# A nanobody against a PadR-family transcriptional regulator

## The target and its site

The target is a transcriptional regulator of the PadR family, bacterial proteins that bind DNA through a winged helix-turn-helix fold. The sequence modelled here may be only one domain of it.

Target sequence: MADDLLQGTLDLLVLKVLALGPLHGYGIAQRIRQVSKEVLQVQQGSLYPALHRLEKRGWLTASWEESETGRPAKFYKLSAKGRKQLAEEEKTWARMSAAIALILQSAE

The site has two sides. One is helical, with Gln44, Gly45, Tyr48, His52 and Lys56. The other is a stretch of strand and loop running from Trp64 to Tyr76, where the aromatic Trp64 and Pro72 sit among charged residues such as Glu65, Glu66, Arg71 and Lys74.

The binder is a nanobody, numbered sequentially along its chain.

Starting nanobody: EVQLQASGGGLVQAGGSLRLSCAASGRTDDNNFTAWFRQAPGKEREFVTAIDTSGKYISYTDSVKGRFTISRDNAKNTVYLEMNSLKPEDTAVYYCATTTTPGEIDLPDESQFNYWGQGTQVTVSS

Predicted structure:
């Protein structure tokens, strides 16, 4: 299981990469690695529970589509509710990250 | 968890029809595949057909195309298999199964299906 800090961030990252278009589970993990320039490594044991959780909340929808290999793959996309949630989470992250940066830069 | 109940099997003459049902209970709101597999006496279990939760992705094995129709009623959490123009080689125990994998799936690979119902016997006499 990924650490709690990464897990708490994972939901936001999944919502963000899906804002660019639908992806299946492996594609989501690959996009997070690519956009983060390999800094963020997403384990399947963390990703699939997050996808299930976000789908249950109605923030993602999923459909089975044919992949480039000809097999059915479960593609996830951001729902309208998920887009609203992403916008709120981005604002919260901006405030939290700025606050954390102030603390980490403070002289002792 | 998901629990599956297959029903509707029976004895029918060649050329006849049957309708199988696969009723799901428990956690039924997942977006997954439901499939029918069958096992004839002395043979390995084989894939027959599958349908996703939306009803838009449907797959059939070649030997049943044009004769079998899979459908679903999401209000009843039930998947149906209409079997027409039945042949003696369709005689088998029919199982329904579902997968929960969020990735790519190889539908003929029964190991990718996590939940299985009890079988229902279909016998087609000549």
């Amino acid at each position: 299981m990924a650490d709690d800090l990464l897990q708490g961030t994972l939901d936001l990252l999944v919502l963000k990469v899906l804002a660019l278009g639908p992806l299946h589970g492996y594609g989501i993990a690959q996009r997070i690695r690519q956009v983060s320039k390999e800094v963020l490594q997403v384990q399947q044991g963390s990703l699939y529970p997050a996808l299930h959780r976000l789908e249950k909340r109605g923030w993602l929808t999923a459909s089975w589509e044919e992949s480039e290999t000809g097999r059915p793959a479960k593609f996830y996309k951001l729902s309208a509710k998920g887009r609203k949630q992403l916008a709120e989470e981005e604002k919260t992250w901006a405030r939290m990250s700025a606050a954390i940066a102030l603390i980490l830069q403070s002289a002792e | 968890e998901v629990q599956l109940q297959a029903s509707g099997g029976g004895l029918v003459q060649a050329g006849g029809s049957l309708r199988l049902s696969c009723a799901a209970s428990g956690r039924t709101d997942d977006n997954n595949f439901t499939a029918w597999f069958r096992q004839a006496p002395g043979k390995e279990r084989e894939f027959v057909t599958a349908i996703d939760t939306s009803g838009k992705y449907i797959s059939y094995t070649d030997s049943v195309k044009g004769r079998f129709t899979i459908s679903r009623d999401n209000a009843k959490n039930t998947v149906y298999l209409e079997m027409n123009s039945l042949k003696p080689e369709d005689t088998a125990v029919y199982y329904c199964a579902t997968t929960t994998t969020p990735g790519e799936i190889d539908l003929p690979d029964e190991s990718q299906f996590n939940y299985w119902g009890q079988g229902t016997q279909v016998t087609v006499s000549s």

In the starting pose, CDR1 reaches the helix through Arg27, while Phe33 lies against target Trp64 and Pro72. In CDR2, Tyr57 covers Trp64, Glu65, Glu66 and Pro72. CDR3 crosses the strands, with Glu104 hydrogen-bonded to Ser67 and Thr69. Every pose and binding effect on this page is a computed estimate, and only experiments could confirm it.

## CDR1, between helix and strand

Trial 1 makes the edits Arg27Gln and Asp29Glu, both in CDR1. Predicted affinity holds level, so the starting design remains the incumbent. Arg27 hydrogen-bonds to target His52 but also sits close to Lys56, which carries the same charge. Gln27 makes no lasting contact, and Glu29 only grazes His52. Losing a bond and a repulsion together may roughly cancel out.

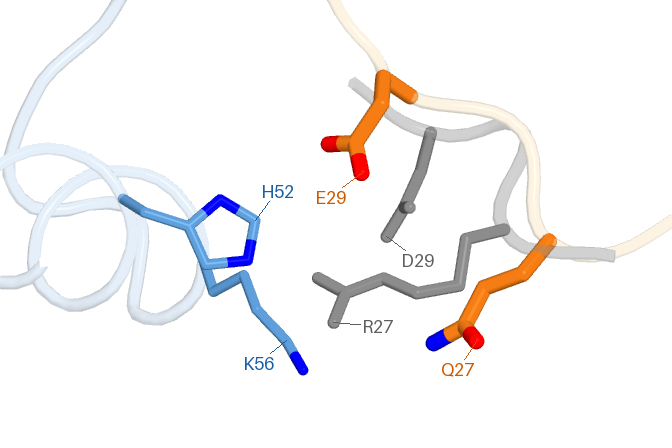
Arg27Gln and Asp29Glu near target His52 and Lys56, with the old side chains in gray, the new ones in orange and the target's residues in blue. Dashes in these pictures mark polar contacts in a single prediction; the text goes by what most predictions agree on, which may be fewer bonds.

Trial 2 makes the edits Asn31Gln and Asn32Gln, in the same loop. Predicted affinity rises, and this design becomes the incumbent. Position 31 gives up its contacts with target Ala62 and Lys74. Position 32, which had only brushed Trp64, now lies against it and hydrogen-bonds to Lys74. The longer glutamine probably helps residue 32 reach both, though the edits are not separated and CDR3 also shifts, bringing Asp106 against Arg71.

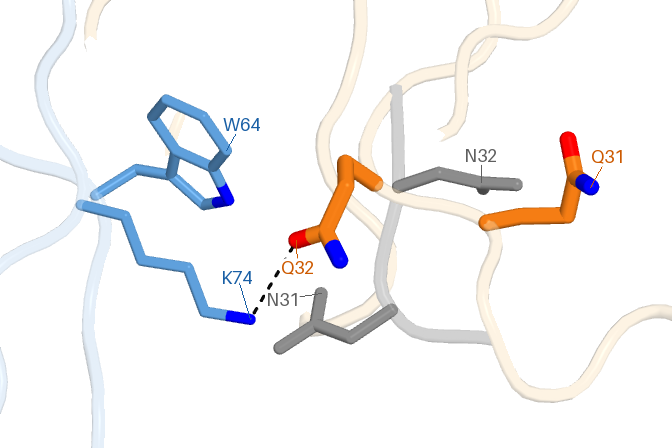
Asn31Gln and Asn32Gln near target Trp64 and Lys74.

## CDR2 and CDR3 over the strands

Trial 3 makes the edits Asp30Pro, Tyr57Phe and Asp106Ser. Predicted affinity falls sharply, and the incumbent stays. Phe57 touches the same four target residues as Tyr57 did, and Ser106 hydrogen-bonds to Arg71. The whole pose moves, however, and the salt bridge between the binder's Asp29 and target Lys56 is lost, as is Leu107's contact with Pro72. Weaker charge pairing is a likely part of the cost, but no single edit can be blamed.

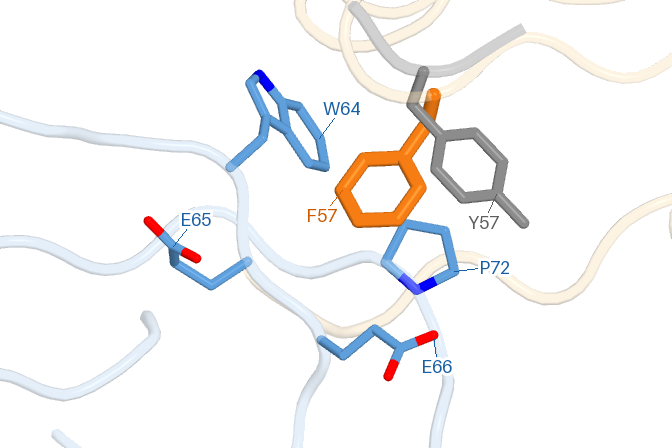
Tyr57Phe near target Trp64, Glu65, Glu66 and Pro72.

Trial 4 makes the edits Thr101Arg, Gly103Arg and Pro108Ser, all in CDR3. Predicted affinity rises, and the incumbent is replaced. Arg101 touches Trp64 as lightly as Thr101 did, and position 108 meets nothing on the target before or after. The visible change is at 103, where glycine has no side chain to offer and arginine lies along target Tyr48. That added surface may account for the gain, though the three edits arrive together.

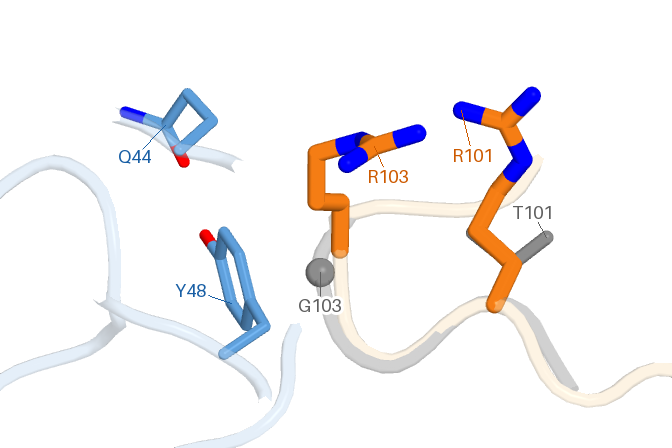
Thr101Arg and Gly103Arg near target Gln44 and Tyr48.

## The Trp64 face and its neighbours

Trial 5 makes the edits Gln32Met, Phe33Lys and Glu104Leu. Predicted affinity drops sharply, and the incumbent stands. The model settles on no reliable pose, so only the old contacts can be read. Gln32 bonded to Lys74, Phe33 lay on Trp64 and Pro72, and Glu104 bonded to Ser67 and Thr69. Methionine and leucine side chains cannot make such hydrogen bonds, which may be part of the loss.

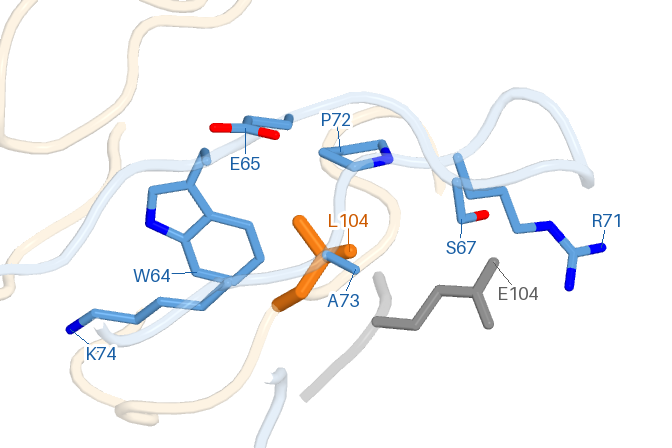
Glu104Leu near target Trp64, Glu65, Ser67, Arg71, Pro72, Ala73 and Lys74.

Trial 6 makes the edits Gln32Asn and Arg103Asp. Predicted affinity falls, and the incumbent is kept. Asn32 still touches Trp64 and bonds to Lys74, but no longer packs along the lysine. Asp103 stays on Tyr48 and even gains hydrogen bonds to Tyr48 and to the backbone of Tyr26. The contacts alone do not explain the drop.

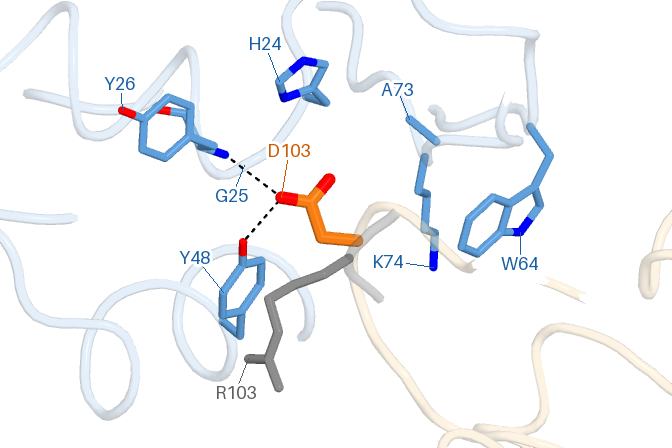
Arg103Asp near target His24, Gly25, Tyr26, Tyr48, Trp64, Ala73 and Lys74.

Trial 7 makes the edits Asp29His, Asp52Arg and Leu107Val, one in each CDR. The result is a steep fall in predicted affinity, with no change of incumbent. No dependable pose emerges. In the incumbent, Asp29 forms a salt bridge with target Lys56, Asp52 rests on Trp64 and Leu107 rests on Pro72. Histidine cannot replace aspartate's negative charge opposite the lysine, a plausible contribution among three edits.

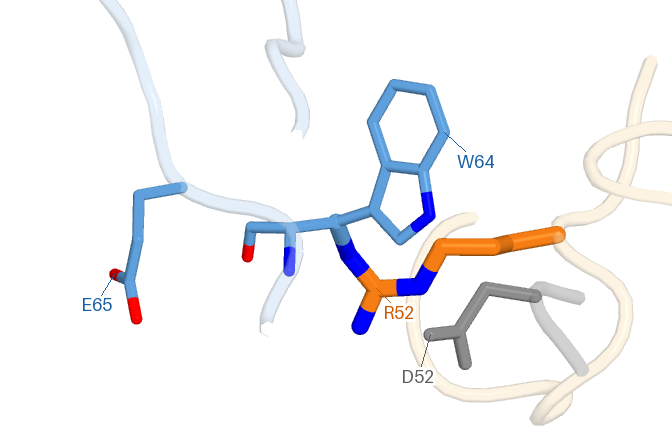
Asp52Arg near target Trp64 and Glu65.

Trial 8 makes the edits Phe33Pro and Glu104Asp. Predicted affinity again falls sharply, leaving the incumbent in place. The new pose cannot be trusted. Proline lacks the aromatic ring that Phe33 lays on Trp64 and Pro72, while aspartate keeps the acid of Glu104 on a shorter side chain. Either change could hurt, and the trial does not say which does.

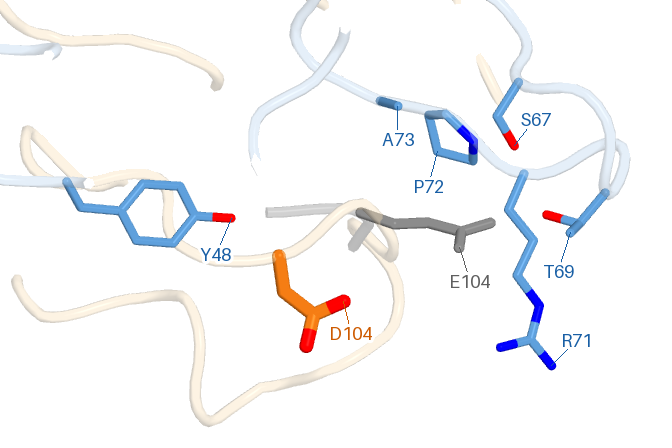
Glu104Asp near target Tyr48, Ser67, Thr69, Arg71, Pro72 and Ala73.

## Position 32 and the tip of CDR3

Trial 9 makes the edits Gln32Ile and Pro102Leu. Predicted affinity falls by a wide margin, and the incumbent remains. Once more there is no firm pose to inspect. Gln32 had bonded to Lys74, which isoleucine's hydrocarbon side chain cannot do, while Pro102 had rested on Tyr48. The lost polarity at 32 is a reasonable suspect, but not an isolated one.

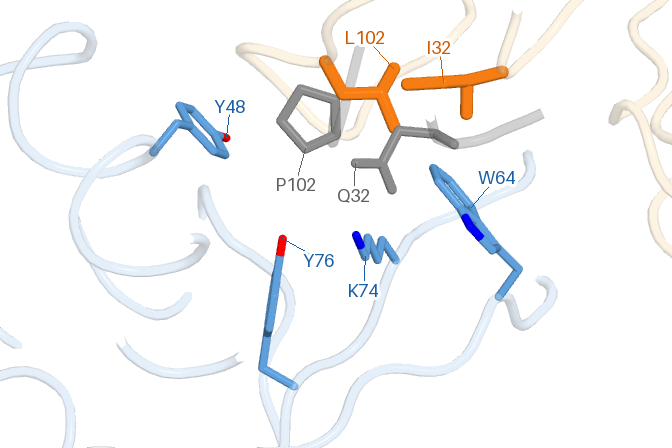
Gln32Ile and Pro102Leu near target Tyr48, Trp64, Lys74 and Tyr76.

Trial 10 makes the edits Gln32Tyr and Pro102Ser. Predicted affinity falls steeply, and the incumbent holds. This time the pose is readable. Tyr32 still lies on Trp64 and Lys74 but loses the hydrogen bond to the lysine, and Ser102 merely skims Tyr48 where proline had packed. Serine's small side chain probably offers too little surface there.

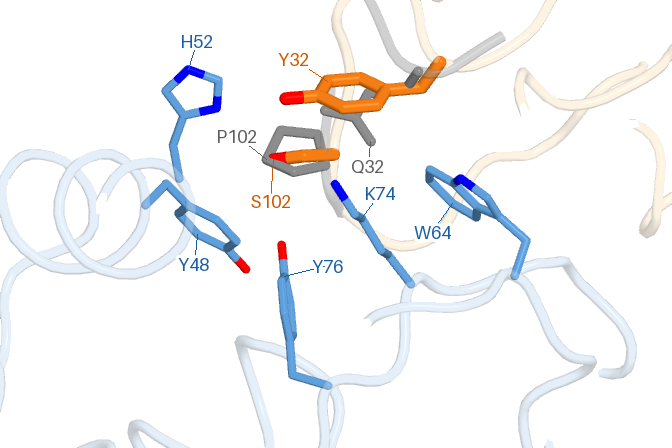
Gln32Tyr and Pro102Ser near target Tyr48, His52, Trp64, Lys74 and Tyr76.

Trial 11 makes the edits Tyr57Lys and Pro102Met. Predicted affinity is much lower, so the incumbent carries on. The model gives no pose worth reading. What is at stake is Tyr57's broad contact with Trp64, Glu65, Glu66 and Pro72. Lysine could attract the two glutamates but has no ring to set against Trp64, a likely weakness, with Pro102Met as a second possible cause.

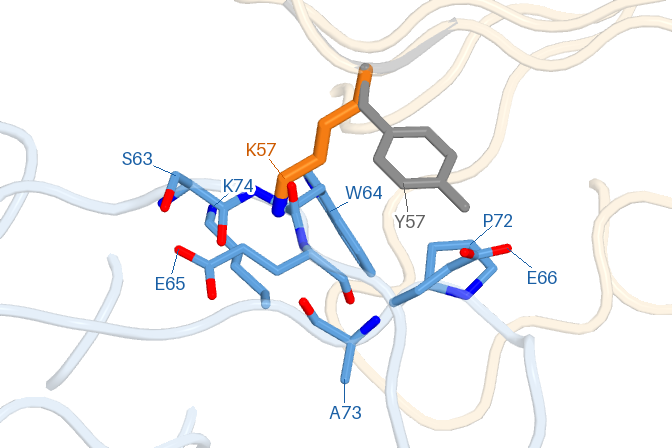
Tyr57Lys near target Ser63, Trp64, Glu65, Glu66, Pro72, Ala73 and Lys74.

## Positions 57, 105 and 106

Trial 12 makes the edits Asp30Asn and Ile105Tyr. Predicted affinity falls sharply, and the incumbent is unchanged. The new arrangement is not resolved with any confidence. Ile105 had packed on Trp64 and Pro72 while its backbone paired with that of Pro72; Asp30 had only grazed His52. Tyrosine is much bulkier than isoleucine and may not fit the same space.

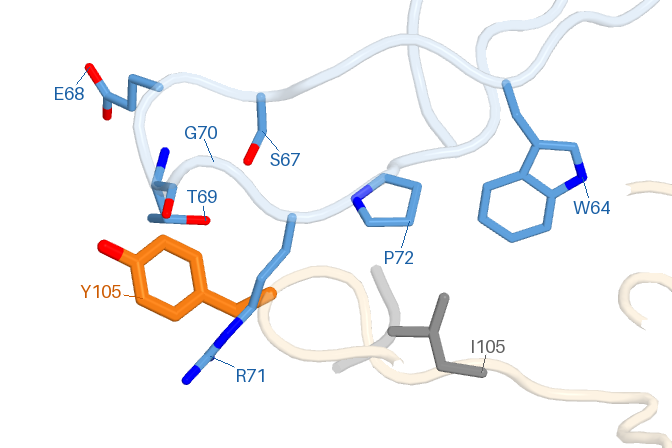
Ile105Tyr near target Trp64, Ser67, Glu68, Thr69, Gly70, Arg71 and Pro72.

Trial 13 makes the edits Asp29Ser and Tyr57Trp. Predicted affinity falls, though less steeply than in trial 12, and the incumbent stays. Trp57 keeps all four of tyrosine's target contacts. Ser29, being uncharged, cannot keep the salt bridge with Lys56, and Ile105 comes off Trp64. The missing charge pair is a likely factor, but the tryptophan is not cleared.

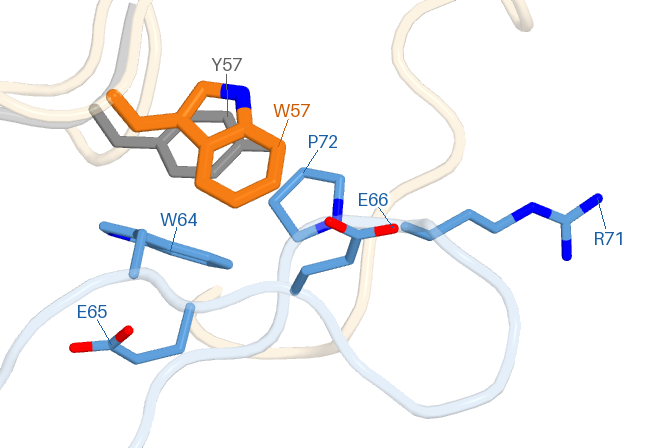
Tyr57Trp near target Trp64, Glu65, Glu66, Arg71 and Pro72.

Trial 14 makes the edits Ile105Leu and Asp106Leu. Predicted affinity falls sharply, and the incumbent survives. No pose is reliable. Asp106 forms a salt bridge with target Arg71, and leucine has no charge with which to replace it. Ile105Leu is a milder change of shape, yet its share of the loss is unknown.

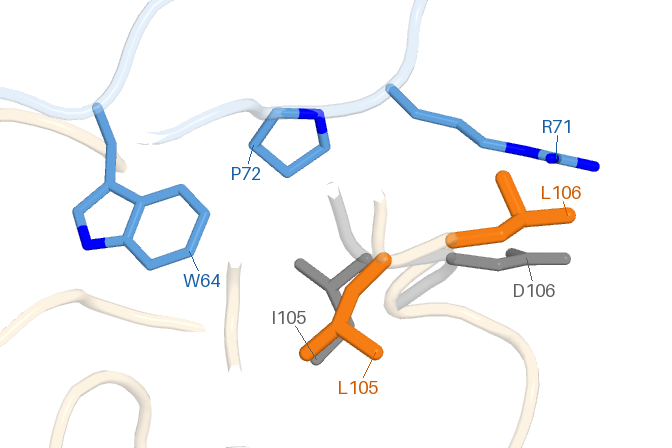
Ile105Leu and Asp106Leu near target Trp64, Arg71 and Pro72.

Trial 15 makes the edits Gln32Phe and Asp106Tyr. Predicted affinity shows another large fall, and the incumbent does not change. The modelled pose is too uncertain to interpret. Both edits remove a polar partner: Gln32 for Lys74 and Asp106 for Arg71. Phenylalanine cannot hydrogen-bond through its side chain, and tyrosine lacks aspartate's charge, so either loss may matter.

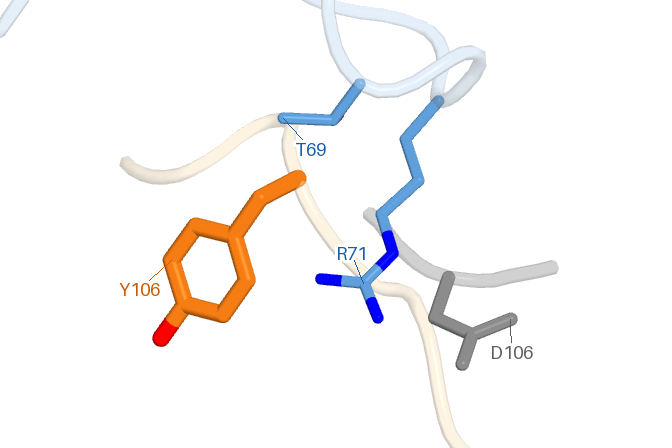
Asp106Tyr near target Thr69 and Arg71.

## Position 102 beside the helix

Trial 16 makes the edits Gln31Asn and Pro102Leu. Predicted affinity rises, and this design becomes the incumbent. Position 31 touches nothing steadily before or after. Leu102 packs on His52 as well as Tyr48, a gain that suits a larger greasy side chain. Nearby, Asp30 now bonds to His52 and forms a salt bridge with Lys56, and Gln32 adds a hydrogen bond to Trp64. Pro102Leu also appears in trial 9, beside Gln32Ile, which makes the isoleucine the likelier problem there.

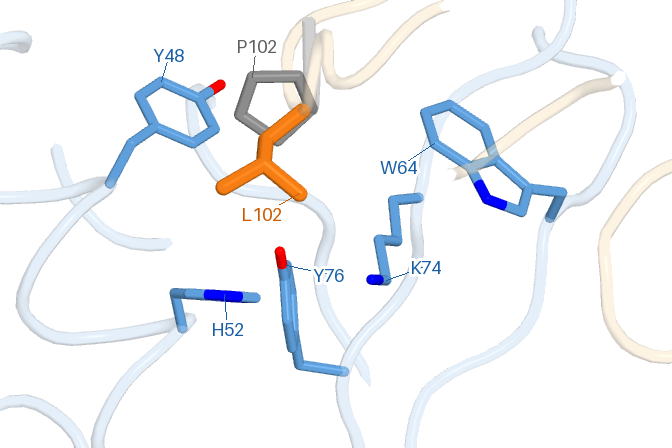
Pro102Leu near target Tyr48, His52, Trp64, Lys74 and Tyr76.

Trial 17 makes the edits Arg101Glu, Leu102Tyr and Asp106Gln. Predicted affinity falls, and the incumbent stays. Tyr102 keeps Tyr48 but loses His52, Gln106 still lies on Arg71 without the salt bridge, and Gln32 loses its bond to Trp64. Glu101 grazes Trp64 just as Arg101 did. Glutamine's lack of charge probably costs something at Arg71, alongside the other changes.

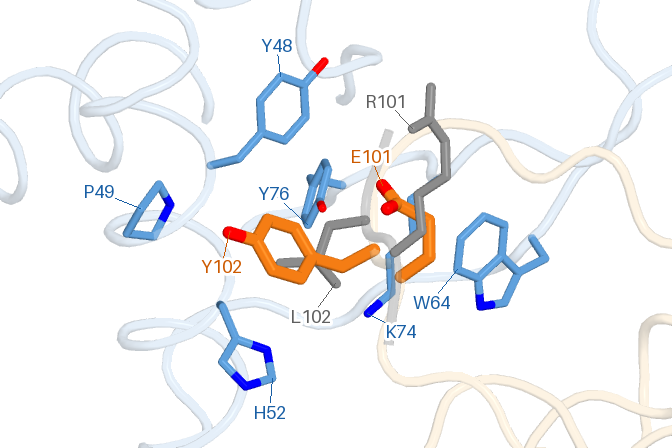
Arg101Glu and Leu102Tyr near target Tyr48, Pro49, His52, Trp64, Lys74 and Tyr76.

The best design overall is therefore the one from trial 16. Its predicted affinity is far above the starting design's, with moderate confidence in the modelled interface. It differs from the start by Asn32Gln, Thr101Arg, Pro102Leu, Gly103Arg and Pro108Ser.

Final nanobody: EVQLQASGGGLVQAGGSLRLSCAASGRTDDNQFTAWFRQAPGKEREFVTAIDTSGKYISYTDSVKGRFTISRDNAKNTVYLEMNSLKPEDTAVYYCATTTRLREIDLSDESQFNYWGQGTQVTVSS

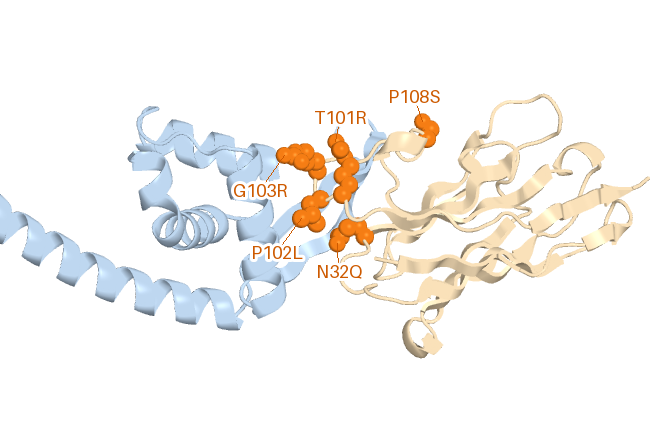
The whole final complex, with the target in pale blue, the binder in pale orange and the side chains that differ from the start as orange spheres.

## What this target wants from a binder

The predictions favor a binder that covers Trp64 and Pro72 with greasy and aromatic side chains and surrounds them with well-placed polar and charged ones. Phe33, Tyr57 and Ile105 form that core. Every design that replaces one of them does worse, though always with another edit alongside. Even Phe57 and Trp57, which keep tyrosine's contacts, appear only in losing designs.

Position 32 favors glutamine, which can lie on Trp64 and still bond to Lys74. Asparagine, methionine, isoleucine, tyrosine and phenylalanine all appear in designs that fall. Acids suit the basic residues: Asp106 faces Arg71, and Asp30 reaches Lys56 in the final design, a role Asp29 plays earlier. Glu104 serves Ser67 and Thr69, and neither leucine nor the shorter aspartate does well in its place.

Against the helix, leucine at 102 and arginine at 103 look favorable beside Tyr48, although both arrived with other edits. The predictions advise against removing the acids that face Lys56 and Arg71, trading the core rings for lysine or proline, or making position 32 purely greasy. A preserved contact is also no guarantee: several losing designs keep most of theirs.